# A minibinder against an acyl carrier protein

The target is an acyl carrier protein from Bacteroidia, or possibly one domain of it: MMNDKMIRINLYKVLRKTGVPRDRIAEDASYENDMLMDDIDMTCFLFYLETKFNLAIENEVLPRINSVQSTISYLQQRCA

The starting design is a minibinder of 91 residues: NGPTPDQVFQQIIDLYKKNIPKVPNPDPKLVARAEKLMKENFASKDPKEKVKILRQIAQVLRKIFASPDFQDFFDQLFELLYQLRDARRAQ

Computed backbone of the complex, before any changes:
Amino acid sequence: MMNDKMIRINLYKVLRKTGVPRDRIAEDASYENDMLMDDIDMTCFLFYLETKFNLAIENEVLPRINSVQSTISYLQQRCA
Amino acid sequence: NGPTPDQVFQQIIDLYKKNIPKVPNPDPKLVARAEKLMKENFASKDPKEKVKILRQIAQVLRKIFASPDFQDFFDQLFELLYQLRDARRAQ
């Protein structure tokens, strides 16, 4: 079981590994508009996210995964 | 100009072919699915469809190459994904 602190730490590691600069990563930041991630960046991010958290994220969930905060909420639901 | 997106995608296929013999007892259903998706990616003329197929390929490859021994494979795969992004931007 992963607590909220570990969820945040691991999510930030995933974003950094995807190539997002640290100064663009914030709890209220959107992947597209604030971090400027394109569709290939999102593919890499989702792959790393699924690997780090041992999840399979279904395509109908993807519209909900658009920011750091929404991703944390999703991970809390799946990993609590 | 640099490589085209299809040329980069061929390099992804070549990486897969180099590494698949190293996988002990790979699930033949997963292998068949990965190779079918690779053919579908080349056949598609829609860049958005190609990215959707690419995501499905990545998910299947994660299952095929699940062992930690394949970390170098995934490091190389992600480098090629960034080159694919650059190639698409150049078009």

All structures and outcomes here are computational predictions, and none has been measured.

The site is largely helical. The target's I40, C44, L46, F47 and Y48 offer a mostly nonpolar surface, with acidic D38, D39 and D41 at one end and E50 and T51 at the other. Its K17 and T18 lie alongside. The binder meets this site with helices 3 and 4, placing hydrophobic side chains in the middle and arginines near the acids. Each step mutates the running best, which at first is the starting design.

## Step 1: R62Y and R88A

Binder R62, which becomes tyrosine, rests against target F47 and hydrogen-bonds to T51, N54 and the E50 backbone. Binder R88, cut back to alanine, forms a salt bridge with target D39. The variant scores below the running best. Its pose is uncertain, but lost polar contacts at either end of the site could be responsible.

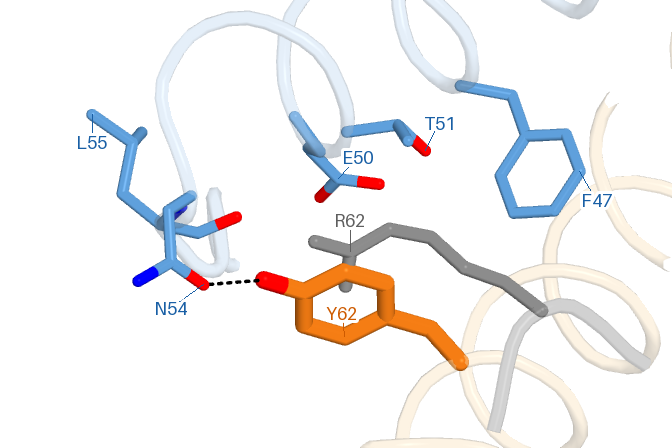
R62Y, with the old side chain in gray, the new one in orange, and target residues including F47, E50 and T51 in blue. Only one of the repeated predictions is pictured each time, with dashes for its possible hydrogen bonds; the text counts only contacts that most of the models share.

## Step 2: R85D and R88Y

Aspartate replaces binder R85, which touches target D38 and I40 and pairs with D41, while tyrosine replaces R88, the partner of target D39. This pair scores far below the running best. No reliable complex emerges. Removing two positive charges and adding a negative one beside an acidic cluster plausibly causes repulsion.

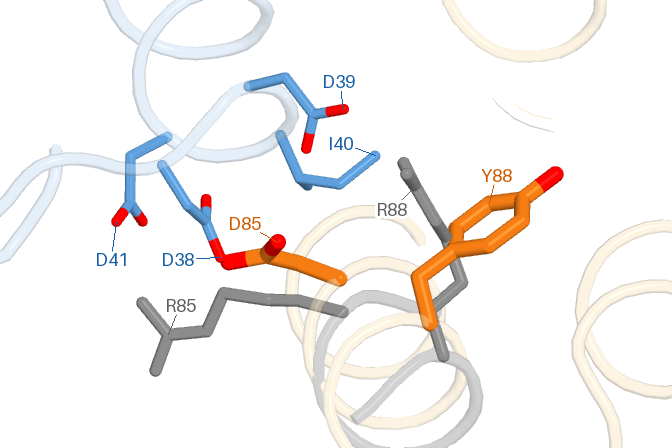
R85D and R88Y laid onto the earlier pose, near target D38, D39, I40 and D41.

## Step 3: V51F, R55T and R62K

Three mutations fall in binder helix 3. V51 touches target D39 and I40. Binder R55 lies against target L46 and L62, pairs with E50 and bonds to the I57 backbone, while binder R62 reaches the region around target T51. The result scores below the running best, with no dependable pose to show which change matters.

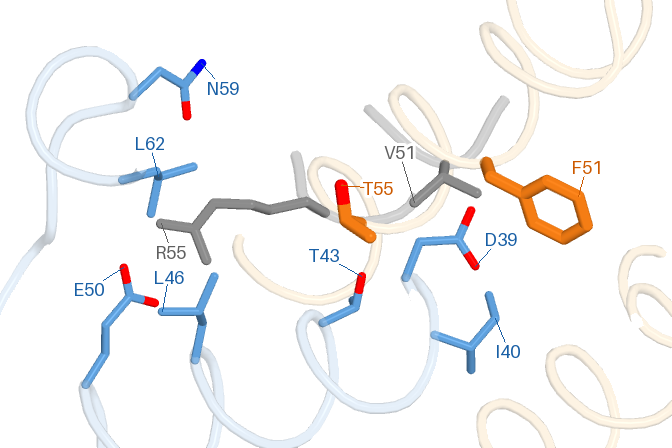
R55T and V51F laid onto the earlier pose, near target D39, I40, L46 and E50.

## Step 4: R55L and A58V

Leucine takes the place of binder R55, the partner of target E50, and valine enlarges binder A58, which sits against target F47. Together they score far below the running best. The binder cannot be placed with confidence. A branched valine may crowd the target's ring, although its effect cannot be separated from that of the leucine.

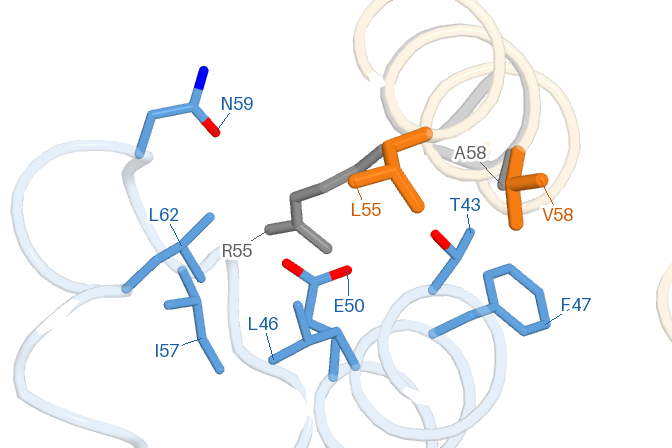
R55L and A58V laid onto the earlier pose, near target L46, F47, E50 and I57.

## Step 5: R55M, F74L and R88N

These mutations remove the charges of binder R55 and R88, paired with target E50 and D39, and the ring of binder F74, which meets target F47. The design scores below the running best. Its contacts are unresolved, so poorer charge matching and lost aromatic packing both remain possible causes.

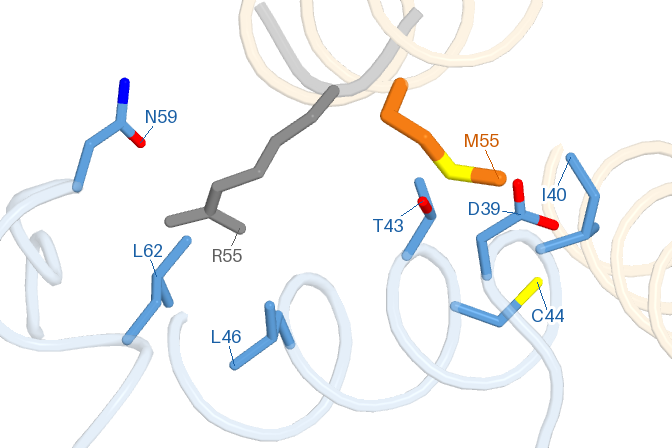
R55M laid onto the earlier pose, near target T43, L46, N59 and L62.

## Step 6: V51F and R62L

Binder V51, beside target D39 and I40, grows to phenylalanine, and binder R62, bonded to target E50, T51 and N54, becomes leucine. The combination scores below the running best and has no well-defined pose. A leucine side chain cannot donate arginine's hydrogen bonds, and phenylalanine may be too bulky for its position.

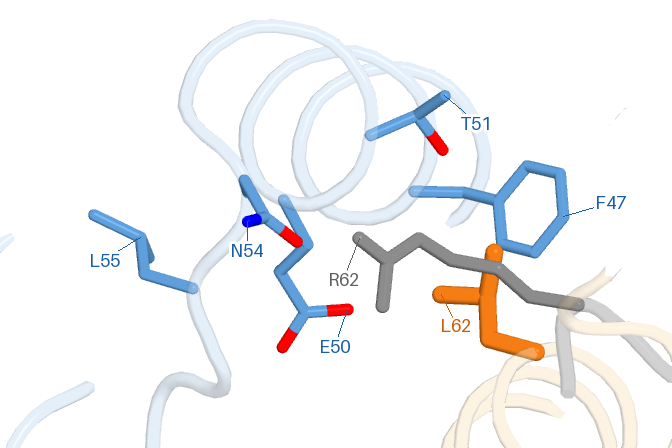
R62L near target F47, E50, T51 and N54.

## Step 7: L81K

A single mutation puts lysine in place of binder L81, which touches target C44. It scores below the running best. The lysine still reaches C44, while binder R62 loses its hydrogen bond to target N54. The likely cost is that of holding a charged group against a nonpolar surface, partly away from water.

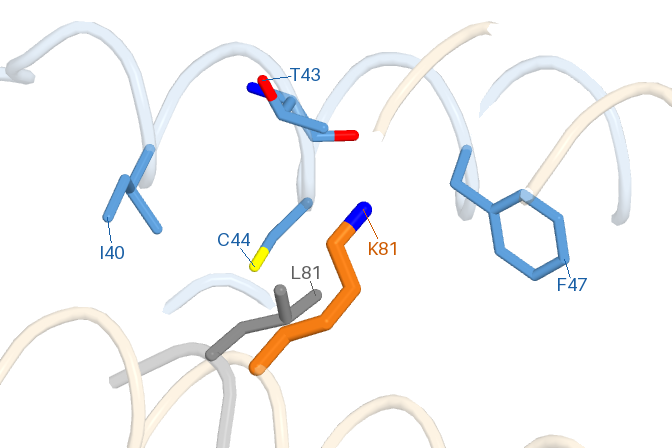
L81K near target I40, T43, C44 and F47.

## Step 8: R62T and R85L

Threonine replaces binder R62, a hydrogen-bond donor to target T51 and its neighbours, and leucine replaces binder R85, the partner of target D41. The variant scores far below the running best. Its placement is unreliable, perhaps because both ends of the interface lose a polar anchor at once.

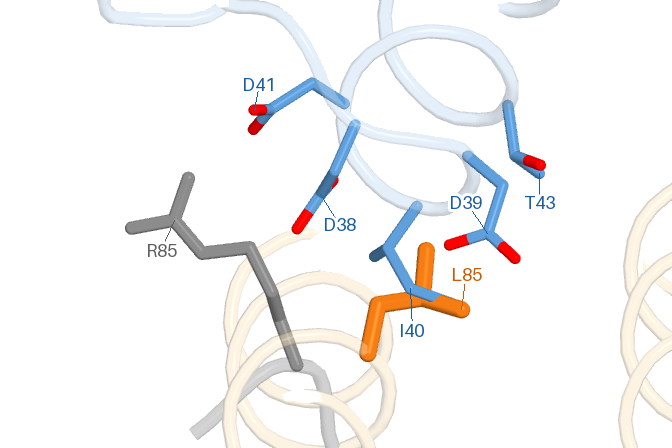
R85L laid onto the earlier pose, near target D38, I40 and D41.

## Step 9: R55Q, F78Y and L81A

Binder R55, paired with target E50, becomes glutamine. Binder F78, against target F47 and Y48, gains a hydroxyl, and binder L81, against target C44, shrinks to alanine. This set scores far below the running best. Disturbed packing in the nonpolar centre is a reasonable guess, but there is no trustworthy pose to check it against.

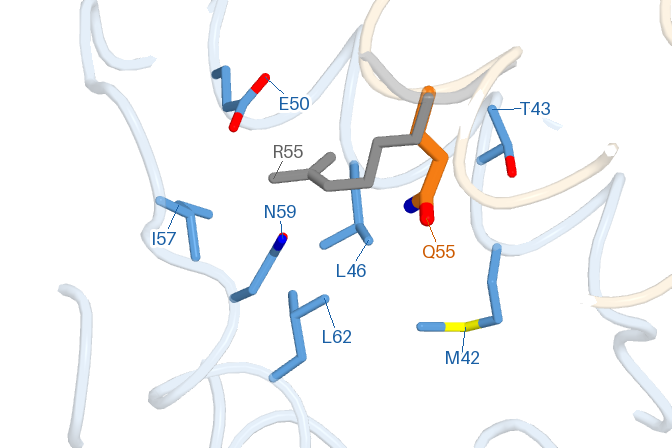
R55Q laid onto the earlier pose, near target L46, E50, I57 and L62.

## Step 10: V51E, R55T and Y82K

The mutations affect binder V51, next to target D39 and I40; binder R55, paired with target E50; and binder Y82, which touches target C44 and bonds to the T18 backbone. The design scores about level with the running best and is not kept.

The pose shifts. Binder E51 touches target I40 but approaches the like charge of D38, binder T55 meets target D39 and I40, and binder K82 retains the backbone bond. Salt bridges form from binder R62 to target E50 and from binder D75 to target K17. These may offset the losses, which include the contact of binder L84 with target I40.

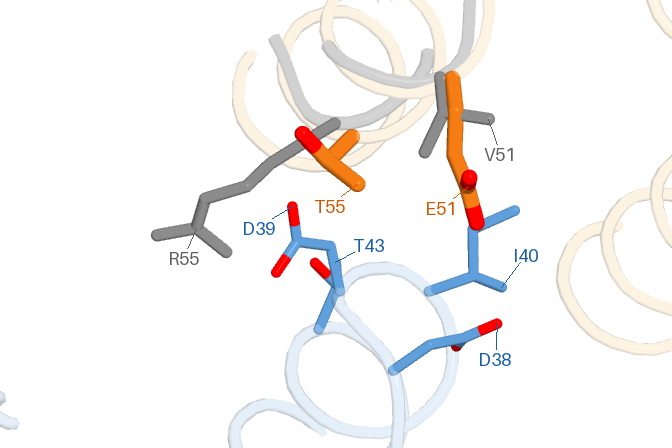
R55T and V51E near target D38, D39, I40 and T43, with the old binder laid onto the new pose.

## Step 11: R33E

This mutation reverses the charge of binder R33, a helix 2 residue with no persistent target contact. It scores on a par with the running best, which stays in place. The glutamate also finds no partner on the target, probably because the position is too far from the site.

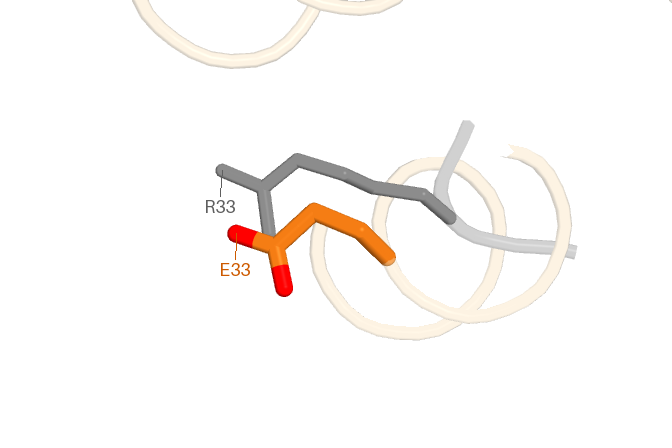
R33E, with no target residue close enough to be drawn.

## Step 12: A58Y, Q59R and R62Y

Tyrosines replace binder A58 and R62, both against target F47, and arginine replaces binder Q59, which hydrogen-bonds to target E50. The trio scores below the running best.

Binder Y58 contacts target F47 and E50, and binder R59 pairs with E50 and bonds to the target's I57 backbone. However, binder R55 loses those same links to E50 and I57, and binder Y62 only grazes target T51. The new arginine seems to displace existing interactions while those of R62 disappear.

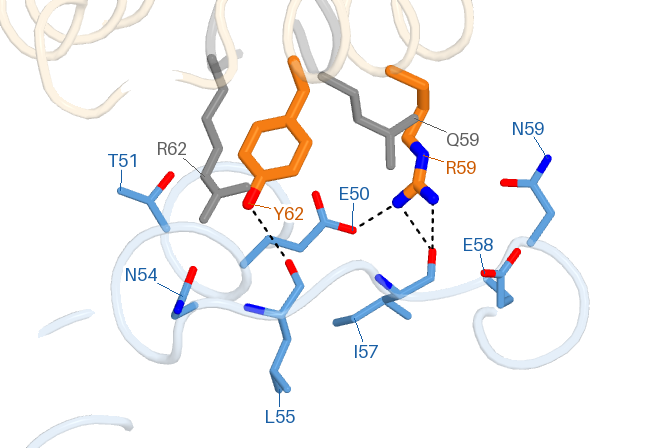
R62Y and Q59R near target E50, T51, N54 and I57.

## Step 13: P47R and L84Y

Arginine replaces binder P47, in helix 3 and without a lasting target contact, and tyrosine replaces binder L84, which touches target I40. The pair scores above the running best, and both mutations are carried forward.

Binder Y84 still meets I40, binder R47 has no steady partner, and binder R55 and R62 lose contact with target L62 and N54, respectively. These contacts do not explain the gain. Extra positive charge near an acidic surface may contribute.

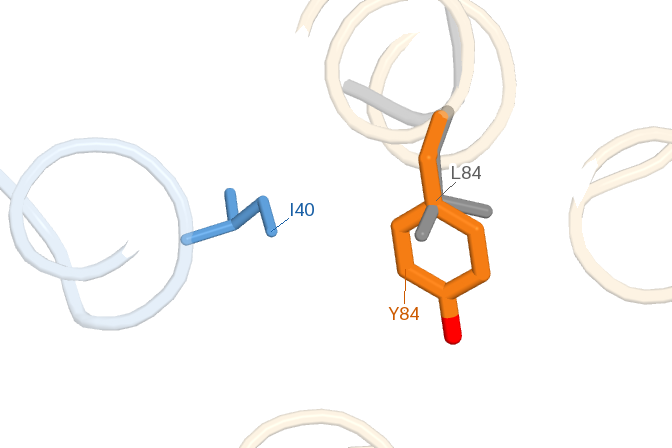
L84Y beside target I40, with the old binder laid onto the new pose.

## Step 14: Y82L

In the new running best, binder Y82 only brushes target K17, T18 and C44. With leucine there, the design scores far above the running best and takes its place.

Binder L82 settles against target C44. Binder F74 gains contact with target T51 and binder R89 pairs with target D38, although binder Y84 leaves target I40 and binder R88 loses its bridge to target D39. The gain belongs to this one mutation, plausibly because a compact nonpolar side chain lets helix 4 seat better.

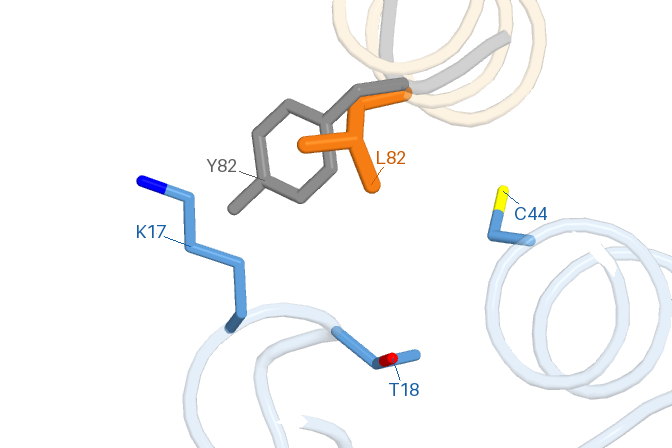
Y82L near target K17, T18 and C44.

## Step 15: F42Q

Glutamine replaces binder F42, a helix 2 residue that makes no regular contact with the target. The variant scores roughly even with the running best and is set aside. Binder Q42 also stays out of the interface. Elsewhere, binder R88 takes over from R47 in pairing with target D39, among other exchanges that appear to balance out.

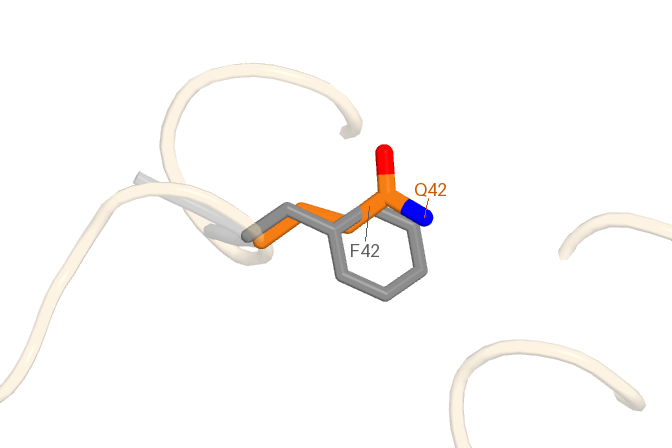
F42Q, with no target residue near enough to be drawn.

## Step 16: R47K, V51F and Q59R

In the running best, binder R47 now pairs with target D39, binder V51 touches target D39 and I40, and binder Q59 bonds to target N59 and the I57 backbone. With all three mutated, the design scores far below the running best.

Binder K47 lacks the salt bridge, binder F51 meets target I40, and binder R59 pairs with target E50. Binder R55 and R62 lose their packing against target L46 and F47, respectively. The missing bridge and disturbed helix 3 contacts may outweigh the additions.

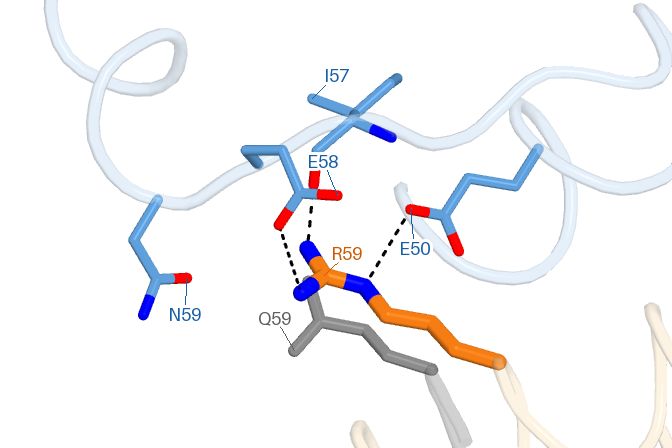
Q59R near target E50, I57, E58 and N59.

## Step 17: R33E, D75I and R88L

Glutamate and isoleucine replace binder R33 and D75, neither in steady contact with the target, and leucine replaces binder R88, which now lies against target I40. This design scores above the running best, and all three mutations are kept.

Binder L88 keeps the I40 contact, while binder E33 and I75 remain unengaged. Binder R47 gains a bridge to target D38, and binder R62 rearranges around target F47 and A56. R33E made little difference alone in step 11, which points tentatively to the other two mutations without separating them.

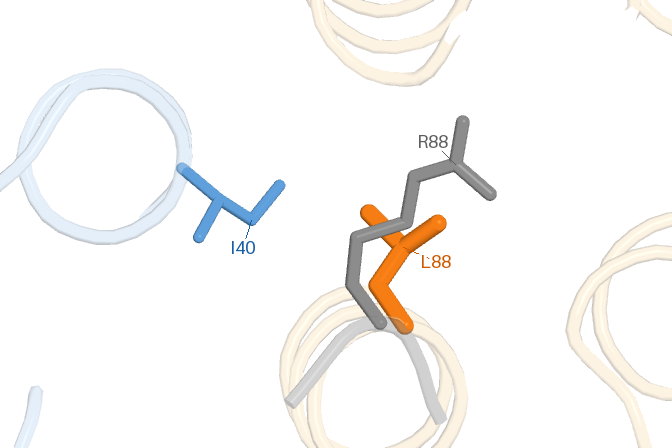
R88L beside target I40.

## The final design

The best design overall is that of step 17: NGPTPDQVFQQIIDLYKKNIPKVPNPDPKLVAEAEKLMKENFASKDRKEKVKILRQIAQVLRKIFASPDFQDFFIQLFELLLQYRDALRAQ

It carries R33E, P47R, D75I, Y82L, L84Y and R88L. It scores far above the starting design, and its interface is predicted with confidence.

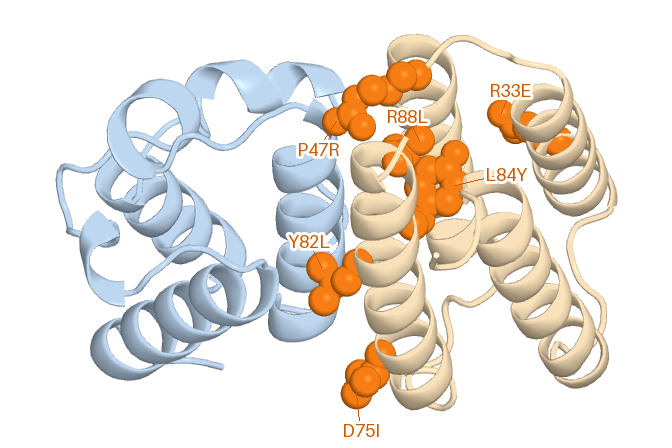
The whole final complex, with the target in pale blue, the binder in pale orange and the side chains that differ from the start as orange spheres.

## What this target wants from a binder

The predictions favor a nonpolar centre. Binder A58, F74, L77, F78 and L81 gather around target F47, binder L82 meets target C44, and binder V51 and L88 cover target I40. The clearest evidence comes from single mutations, which favor leucine over tyrosine at binder position 82 and over lysine at 81.

At the ends of the site, the predictions favor arginine. Binder R47, R85 and R89 face the target's D38, D39 and D41 cluster, and binder R62 engages target E50 and T51. Every variant lacking R62 or R85 scores below its running best, though each carries other mutations too. Some arginines are replaceable: binder position 88 accepts leucine, and R55 gives way without net cost in one shifted pose.

The predictions argue against a positive charge at binder position 81 and, less directly, against giving up R62 or R85. Phenylalanine at binder position 51, larger residues at 58 and arginine at 59 also look best avoided, although they appear only in combinations and their separate effects remain uncertain.